# Side-chain swaps in a minibinder against a HEPN domain protein

The site on this target, a HEPN domain-containing protein from Actinomycetota, posed a problem of mixed chemistry. Acidic and basic side chains lay among aromatic and small nonpolar ones on a largely helical surface. A binder had to cover the nonpolar patches without cutting charged groups off from water and leaving them unpaired.

Target sequence: MSRNSGRTTVEYLLEVGRLKQLDPSGAAVTAEAILERASARLSTARAALTGGDVSGAFVNAYDAYRMSAESLLARQALRSTGGEGSHVTVEDAVSAQFSDQVAVFAKPTFERFRRTRHAAQYFDPGAPEITPADARWAIDTATGAVDGSRRINRRLGPFA

Starting minibinder, 69 residues: MTAGERKARQRRFIHRANRIFERAFARLDRAVARGENTEALEERVDRVGRILFEAIQGDFEPYEEEIRQ

Here is the predicted structure of the unmutated complex.
């Protein structure tokens, strides 16, 4: 795995305007706030699953997962620009930079979350349901992402 | 062709592929919002996304015809 692919991908995303660089002041505080919210969403996901709300468990776990990824960009004083596909920008940047350190940030994991959520919205009212196995997978995966993001955040600084 | 010329072609390819990627994802987002089948749109986004990933690493020439649009 090339150590240049993560840096190259972020530089490319900045160049094409999918990412923007922010003032680095407060980046660490912002990243920690995001992770705190991610942890809260993960707790909500676990409670939802215990209470039998399978789709609520999945959605809250997915939120925690996405927030974990977003915190890594925030710590670097990076943010996706608004517009369509902005969450894919987060996926591209984080997978390229950190999938070798946190396996759950691999692109296929991001894609599985997205596709599972999208498929559940298909064919109203006959849309495929999110299964308990999907929710358990989502919670386990998001747990790994929150933990991994917290470890990496301690070592990160503004992107340069 | 010189190395500098190749790098310039690579950069232009990446910008074009990114525009196609953004449009493909915009279509996917709209289909999701409407509750429509996303299978073909997901495949297109994944295909263009993979092409873009390869191109960033220098492997763009095999895809030039496909991305020329």
């Amino acid at each position: 795995m090339s150590r240049n692919s993560g840096r190259t991908t972020v530089e490319y995303l900045l160049e094409v305007g999918r990412l923007k660089q922010l003032d680095p002041s407060g980046a660490a505080v912002t990243a920690e706030a995001i992770l705190e919210r991610a942890s809260a969403r993960l707790s909500t996901a676990r409670a939802a699953l215990t209470g039998g709300d399978v789709s609520g468990a999945f959605v809250n776990a997915y939120d925690a997962y996405r927030m974990s990824a977003e915190s890594l960009l925030a710590r670097q004083a990076l943010r996706s620009t608004g517009g369509e596909g902005s969450h894919v920008t987060v996926e591209d940047a984080v997978s390229a930079q950190f999938s070798d350190q946190v396996a759950v940030f691999a692109k296929p994991t991001f894609e599985r979350f997205r596709r599972t959520r999208h498929a559940a919205q298909y064919f109203d009212p006959g849309a495929p349901e999110i299964t308990p196995a999907d929710a358990r997978w989502a919670i386990d995966t998001a747990t790994g992402a929150v933990d991994g993001s917290r470890r990496i955040n301690r070592r990160l600084g503004p992107f340069a | 062709m010189t190395a500098g010329e190749r790098k310039a072609r690579q950069r232009r390819f990446i910008h074009r592929a990114n525009r196609i990627f953004e449009r493909a994802f915009a279509r996917l987002d709209r289909a999701v919002a409407r509750g429509e089948n996303t299978e073909a749109l997901e495949e297109r986004v994944d295909r263009v996304g993979r092409i873009l990933f390869e191109a960033i690493q220098g492997d763009f020439e095999p895809y030039e015809e496909e991305i020329r649009q």

All structures and binding effects described here were computed, and none was measured. Each mutant was made from the best design so far, called the template, and compared with it.

## Ile14Leu + Leu52Asp

The starting design could not be placed reliably on the target, so neither Ile14 in its first helix nor Leu52 in its second had known partners. The binder was modified through Ile14Leu + Leu52Asp, and its predicted affinity fell. The mutant's placement was also uncertain. Aspartate is charged and a poor helix former, so it may have unsettled the second helix, but this mutant could not separate the two swaps.

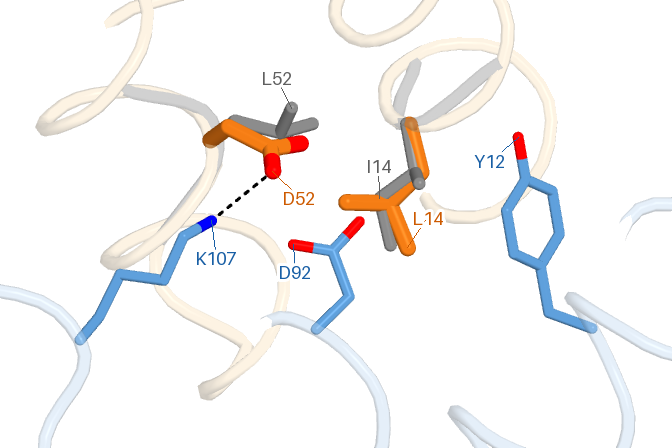
Ile14Leu + Leu52Asp near target Tyr12, Asp92 and Lys107, with the old binder laid onto the new pose, old side chains in gray, new ones in orange and target residues in blue. Each close-up shows one of several predicted models, with close polar atoms joined by dashes; the text goes by what most predictions agree on, which may be fewer bonds.

## Gly35Leu

Gly35 sat in the loop between the binder's helices, with no assignable contacts. Once Gly35Leu was introduced, the design became a weaker binder in the prediction. No dependable complex emerged. Glycine allows backbone angles that leucine disfavors, so the swap may have strained the turn.

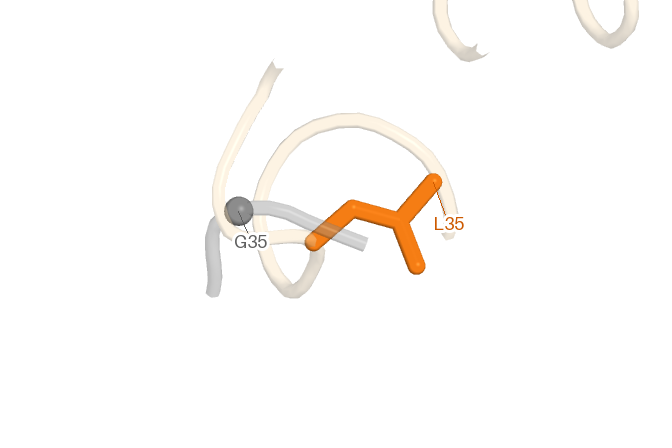
Gly35Leu, with the old binder laid onto the new pose and no target residue near enough to draw.

## Asn37Phe

The partners of Asn37, in the same binder loop, were likewise unknown. With Asn37Phe made, binding was expected to be poorer. A small polar amide had given way to a nonpolar ring, but the pose remained too uncertain for contacts to explain the loss.

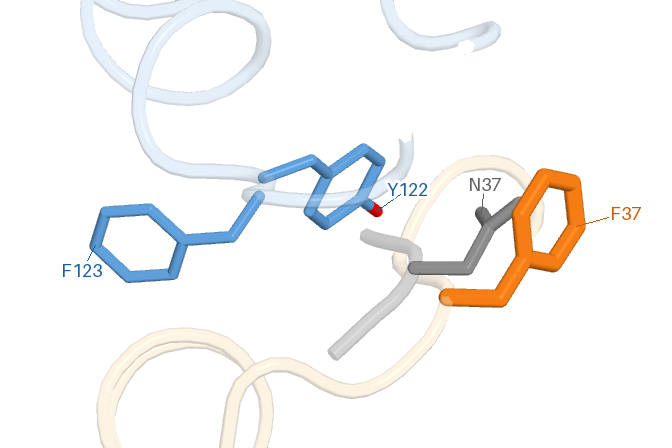
Asn37Phe beside target Tyr122 and Phe123.

## Asn18Met

Asn18 lay in the binder's first helix and had no established partner. The swap Asn18Met put a flexible, nonpolar thioether there, and computed affinity dropped. The mutant had no trustworthy pose, so the loss of a useful polar group was only a possible cause.

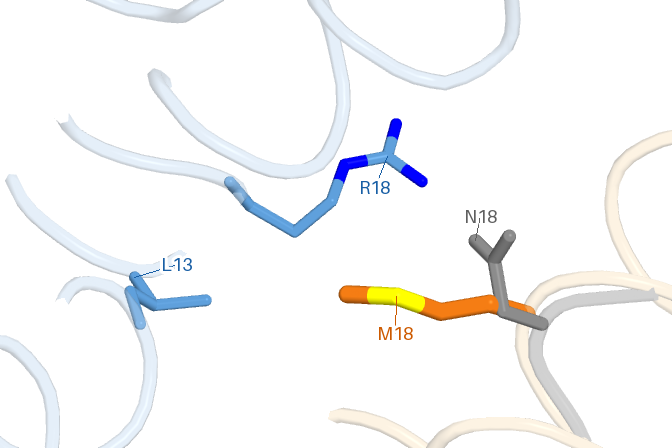
Asn18Met near target Leu13 and Arg18, with the old binder superposed on the new pose.

## Asn18Lys + Thr38Ser

Binder Asn18 was changed again, together with Thr38 at the start of the second helix, whose contacts were also undefined. Once Asn18Lys + Thr38Ser went in, the modelled binding weakened. Placement stayed unresolved. Either the added positive charge or the loss of threonine's methyl group could have been responsible.

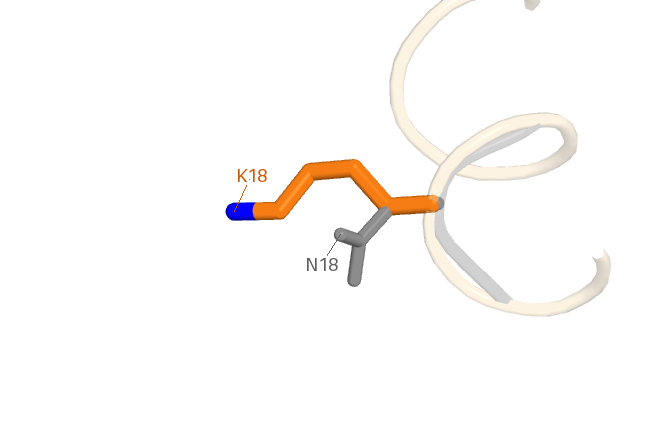
Asn18Lys, with the old binder superposed on the new pose and no target residue within drawing range.

## Asn37Tyr

This swap put a phenol in place of the binder's loop amide, which still had no defined partner. With Asn37Tyr made, binding was predicted to be comparable, and the template was kept. The pose was again unreliable. Since phenylalanine had fared worse, the tyrosine hydroxyl may have restored some polarity that suited this position.

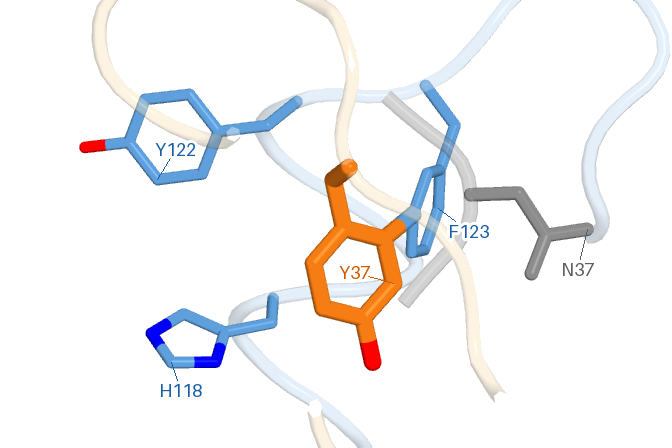
Asn37Tyr with target His118, Tyr122 and Phe123.

## Glu36Gln

Glu36 carried a negative charge in the binder's loop, with no known counterpart on the target. The binder was altered by Glu36Gln, and its predicted affinity held steady. Removing the charge while keeping the shape did not settle the pose, and the swap was not retained.

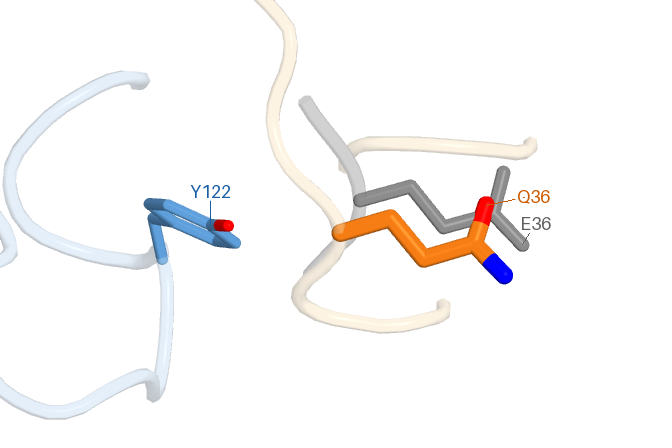
Glu36Gln beside target Tyr122.

## Glu22Tyr

No contacts could be assigned to Glu22 in the binder's first helix. Once Glu22Tyr was introduced, the design was computed to bind neither more tightly nor more weakly. Exchanging the acid for an aromatic ring left the placement in doubt and the template unchanged.

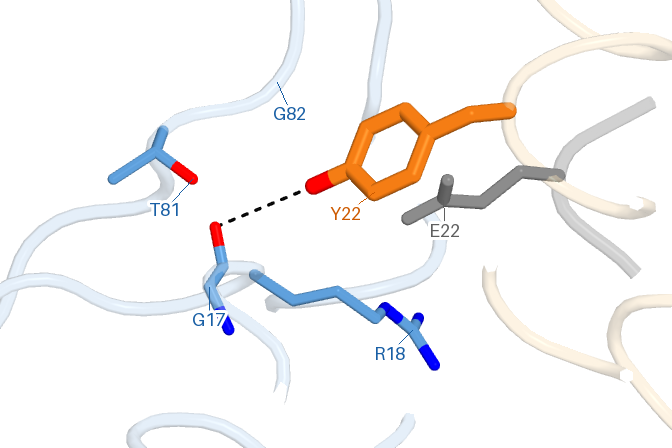
Glu22Tyr among target Gly17, Arg18, Thr81 and Gly82.

## Ala26Arg

Binder Ala26, a turn farther along, also lacked known partners. With Ala26Arg in place, the expected binding was about the same. The long cationic side chain brought no well-defined complex, and the starting design remained the template.

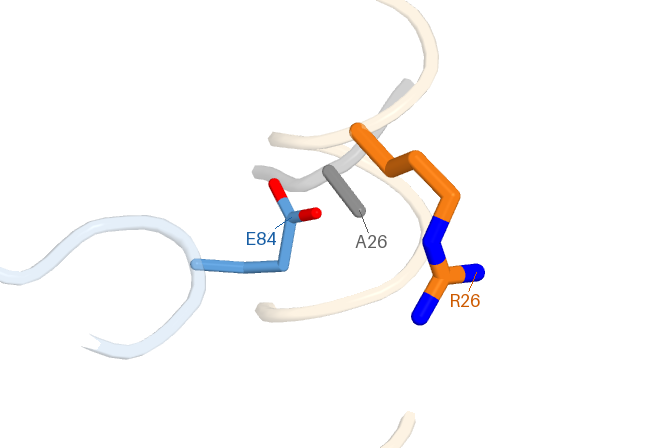
Ala26Arg near target Glu84.

## Phe25Tyr

Phe25 lay in the binder's first helix, its contacts undetermined. The binder gained a hydroxyl through Phe25Tyr, and its predicted affinity rose. The complex could now be modelled with confidence, with the new ring resting against target Gly85 and Val88.

Tyrosine keeps phenylalanine's flat packing surface but ends in a polar group. That probably suited a small nonpolar patch bordered by charged residues, where a bare ring tip would be less welcome. This mutant became the template.

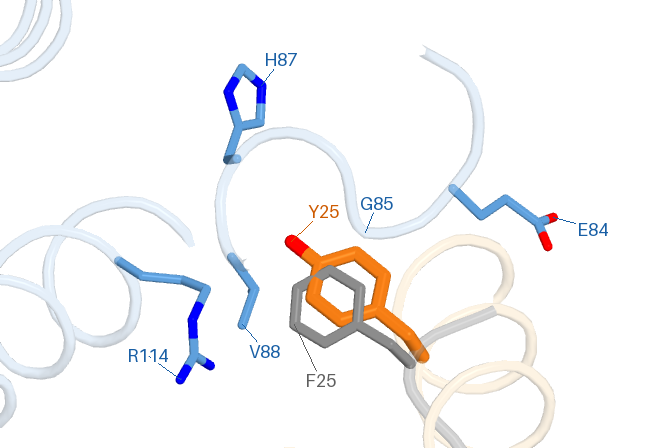
Phe25Tyr with target Glu84, Gly85, His87, Val88 and Arg114.

## Ile56Leu

Ile56, in the binder's second helix, lay against target Thr8, Thr9 and Tyr12. Once Ile56Leu was introduced, modelled binding was neither tighter nor weaker. Leucine touched target Thr9, Leu13 and Asp92 and made a backbone hydrogen bond to target Asn4. Elsewhere, binder Gln10 packed against target Tyr12 and hydrogen-bonded to it, while binder Phe53 reached target Ser95. The isomers seemed to offer different contacts of similar worth, and Ile56 stayed.

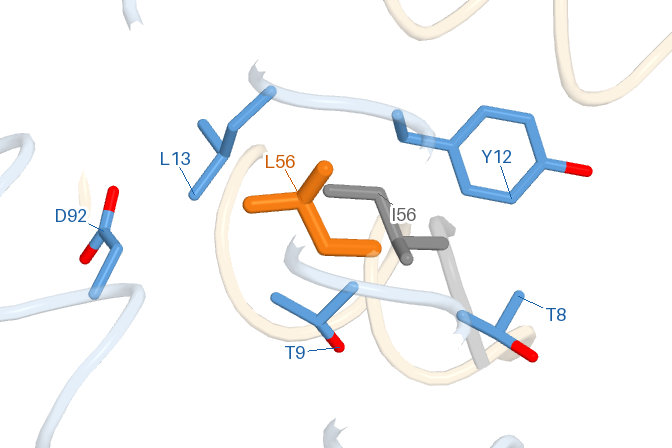
Ile56Leu among target Thr8, Thr9, Tyr12, Leu13 and Asp92.

## Arg50Ala

Arg50, in the binder's second helix, formed a salt bridge with target Glu111. With Arg50Ala made, binding was predicted to be poorer, and the mutant could no longer be placed reliably. Losing the charge pair was the likely cause. The arginine may also have offset repulsion between target Glu111 and the binder's nearby Asp46.

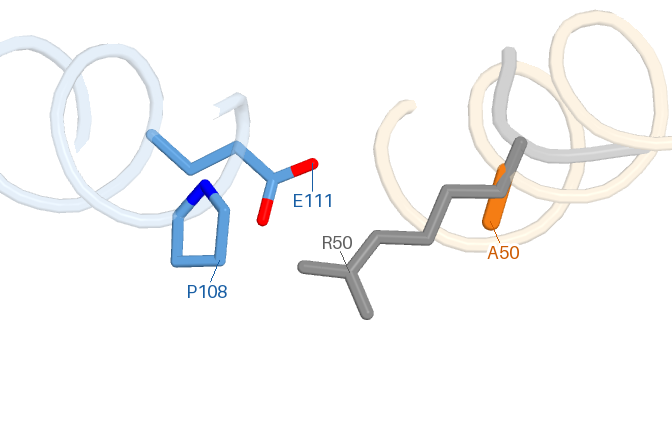
Arg50Ala near target Pro108 and Glu111.

## Glu36Arg + Asn37Ile

In the template's loop, Glu36 only grazed target Tyr122, whereas Asn37 lay against that residue and hydrogen-bonded to it. The binder was modified through Glu36Arg + Asn37Ile, and its computed affinity fell sharply. No credible pose remained.

An isoleucine side chain cannot form hydrogen bonds, so the result fitted the earlier hint that binder position 37 preferred some polarity. The charge reversal next door could also have contributed, however.

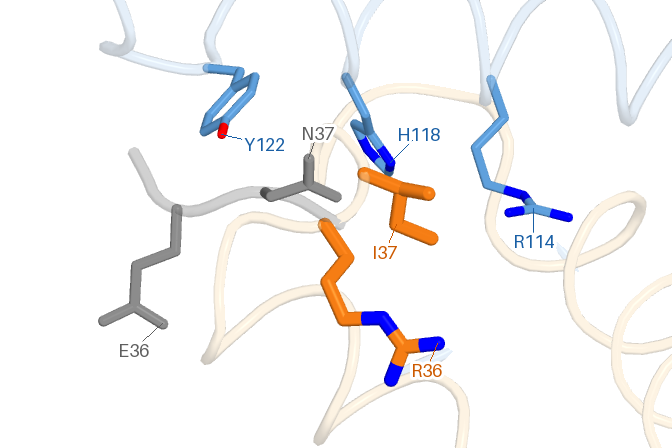
Glu36Arg + Asn37Ile, with the mutant laid onto the earlier design's pose near target Arg114, His118 and Tyr122.

## Ile14Leu

Binder Ile14 rested on the ring of target Tyr12. Once Ile14Leu was introduced alone, the design became a tighter binder in the prediction. Leucine kept the same partner, and the contact changes lay elsewhere. Binder Phe53 met target Ser95, and binder Gln57 hydrogen-bonded to the backbone of target Ser5. Binder His15 and Phe21 drew away from target Val16 and Arg18, respectively.

Leucine branches farther from the backbone and favors helices more than isoleucine does, which may have let the binder seat itself differently. The swap was carried forward. It also cast suspicion on Leu52Asp in the first mutant, although that mutant had been built on a different template.

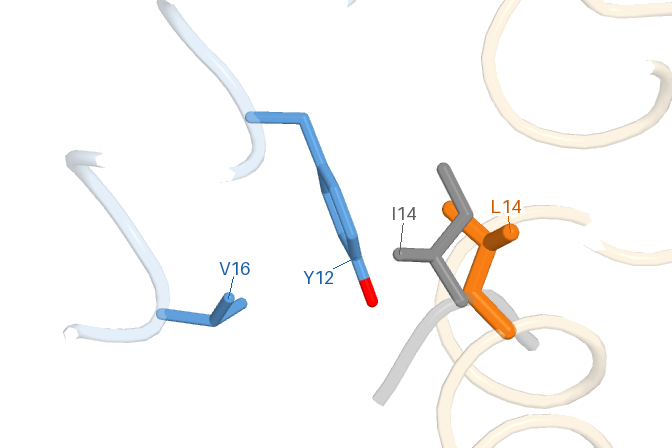
Ile14Leu beside target Tyr12 and Val16.

## Asp46Glu

Asp46, in the binder's second helix, formed salt bridges with target Arg114 and Arg115 while pressed against the like-charged target Glu111. With Asp46Glu made, binding was expected to be far poorer. Glutamate still paired with Arg115 and now packed against it, but it lost Arg114 and stayed close to Glu111. Binder Glu42 also stopped packing against target His118.

The charge had not changed, so reach was the probable issue. An extra methylene apparently moved the carboxylate out of the spot where it could serve both arginines, without relieving the repulsion.

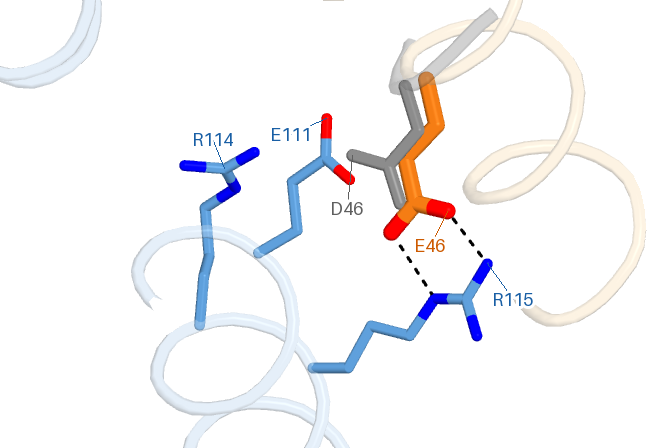
Asp46Glu with target Glu111, Arg114 and Arg115.

## Leu14Trp + Arg50His

Binder Leu14 touched target Tyr12, and binder Arg50 paired with target Glu111. Once Leu14Trp + Arg50His went in, the design was predicted to be a much weaker binder, and its placement became uncertain. Histidine is shorter than arginine and mostly neutral, so it probably gave up the salt bridge, as alanine had. The bulky indole may also have crowded target Tyr12, but the two effects could not be separated.

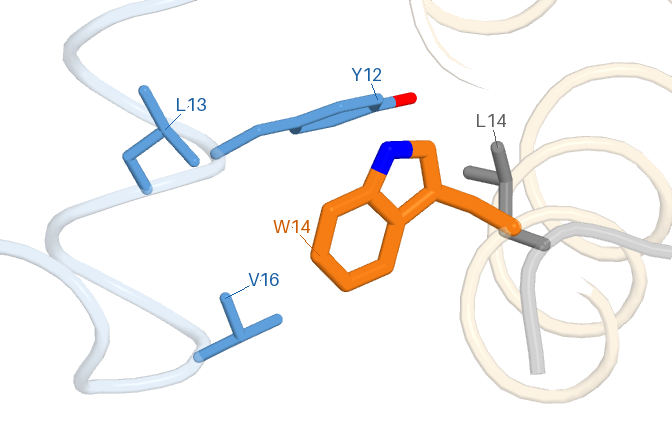
Leu14Trp near target Tyr12, Leu13 and Val16.

## Glu42Lys

Glu42, in the binder's second helix, formed a salt bridge with target Arg114, lay along target Arg115 and His118, and hydrogen-bonded to that histidine. The charge was reversed through Glu42Lys, and modelled affinity dropped steeply. The mutant had no reliable pose. Lysine would have pointed a positive charge at the target's arginines, plausibly turning attraction into repulsion.

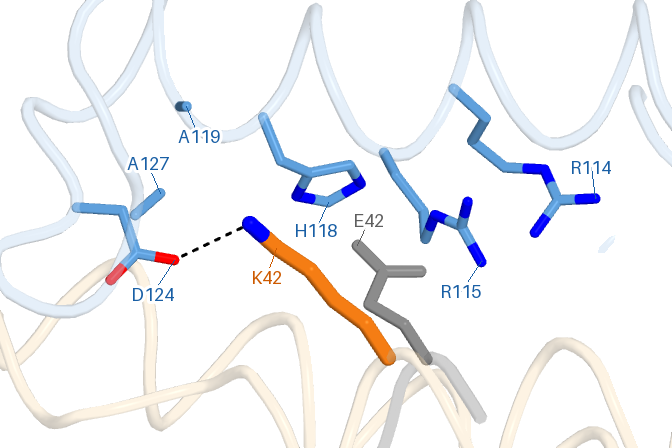
Glu42Lys with target residues including Arg114, Arg115, His118 and Asp124.

## Glu42Ile

The same binder glutamate, engaged with target Arg114, Arg115 and His118, was next exchanged for a nonpolar residue. Once Glu42Ile was introduced, computed binding weakened. Of those partners, isoleucine kept only His118. Binder Leu28 and Val32 lost their hold on that histidine, and binder Gln57 lost its hydrogen bond to target Ser5, although binder Asp29 gained a contact with target Glu84.

The penalty was smaller than with lysine. That order, with acid ahead of neutral and neutral ahead of base, suggested that charge complementarity mattered at this position.

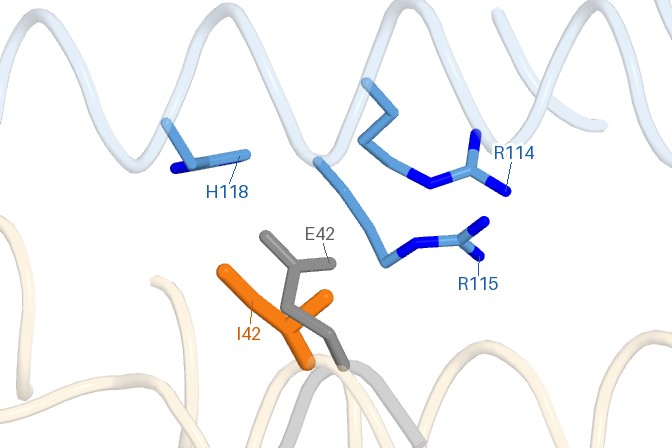
Glu42Ile with target Arg114, Arg115 and His118.

## Phe21Leu + Glu22Leu

In the binder's first helix, Phe21 leaned on target Val88, while Glu22 had no lasting contact with the target. With Phe21Leu + Glu22Leu made, binding was predicted to be far better. Leu21 only brushed target Arg18, Val88 and Asp92, whereas Leu22 settled against target Arg18. Binder Tyr25 gained a hydrogen bond to target Arg114, and binder Leu14 gained a backbone hydrogen bond to target Tyr12. Binder Phe53 left target Asp92, Ser95 and Lys107 and met target Ser5.

Leu22 may have covered the arginine's nonpolar stem, while the smaller residue at position 21 may have let the helix sit more snugly. Neither swap was tested alone, so the credit belonged to the pair, and both were kept.

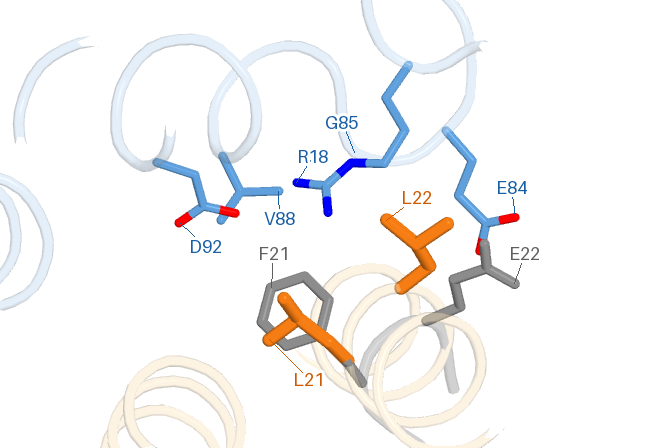
Phe21Leu + Glu22Leu among target Arg18, Glu84, Gly85, Val88 and Asp92.

## Ile14Leu + Phe21Leu + Glu22Leu + Phe25Tyr

The best design overall carried these four swaps. It was predicted to bind far better than the starting design, with a confidently modelled interface.

Final sequence: MTAGERKARQRRFLHRANRILLRAYARLDRAVARGENTEALEERVDRVGRILFEAIQGDFEPYEEEIRQ

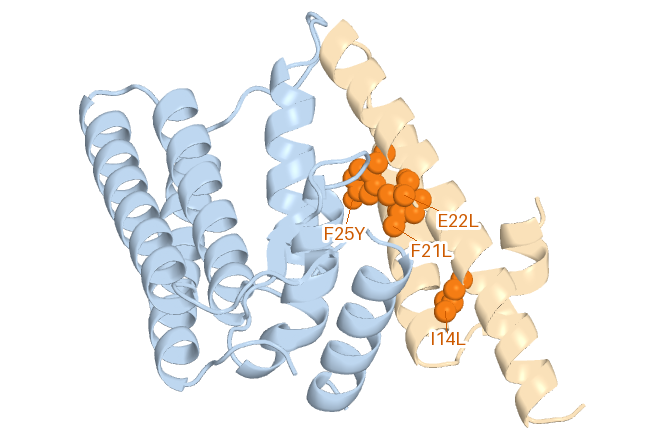
The whole final complex, with the target in pale blue, the binder in pale orange and the side chains that differ from the start as orange spheres.

The predictions favored a binder that met target Arg114 and Arg115 with well-placed acids, namely glutamate at position 42 and the shorter aspartate at 46. They also favored arginine at binder position 50, although its salt bridge to target Glu111, seen in earlier templates, was not among the final contacts.

Along the binder's first helix, they favored leucine at 14 against target Tyr12, tyrosine at 25 to reach both target Val88 and Arg114, and the leucine pair at 21 and 22 near target Arg18. Binder Asn18 hydrogen-bonded to that same arginine. In the binder's loop, Gly35 bonded backbone to backbone with target Phe123, and Asn37 lay against target Tyr122. Either isoleucine or leucine served at binder position 56, near target Thr9.

Other contacts were never tested by a swap. Binder Arg11 paired with target Glu15, binder Leu28 and Val32 covered target His118, and binder Phe53 and Gln57 sat against target Ser5.

The predictions disfavored removing or reversing the charge at binder position 42, lengthening the acid at 46 and trimming the arginine at 50. They also went against the nonpolar replacements tried for binder Asn18, Gly35 and Asn37. Overall, they favored modest changes to the first helix's packing face, with the loop and the second helix's charged residues left intact.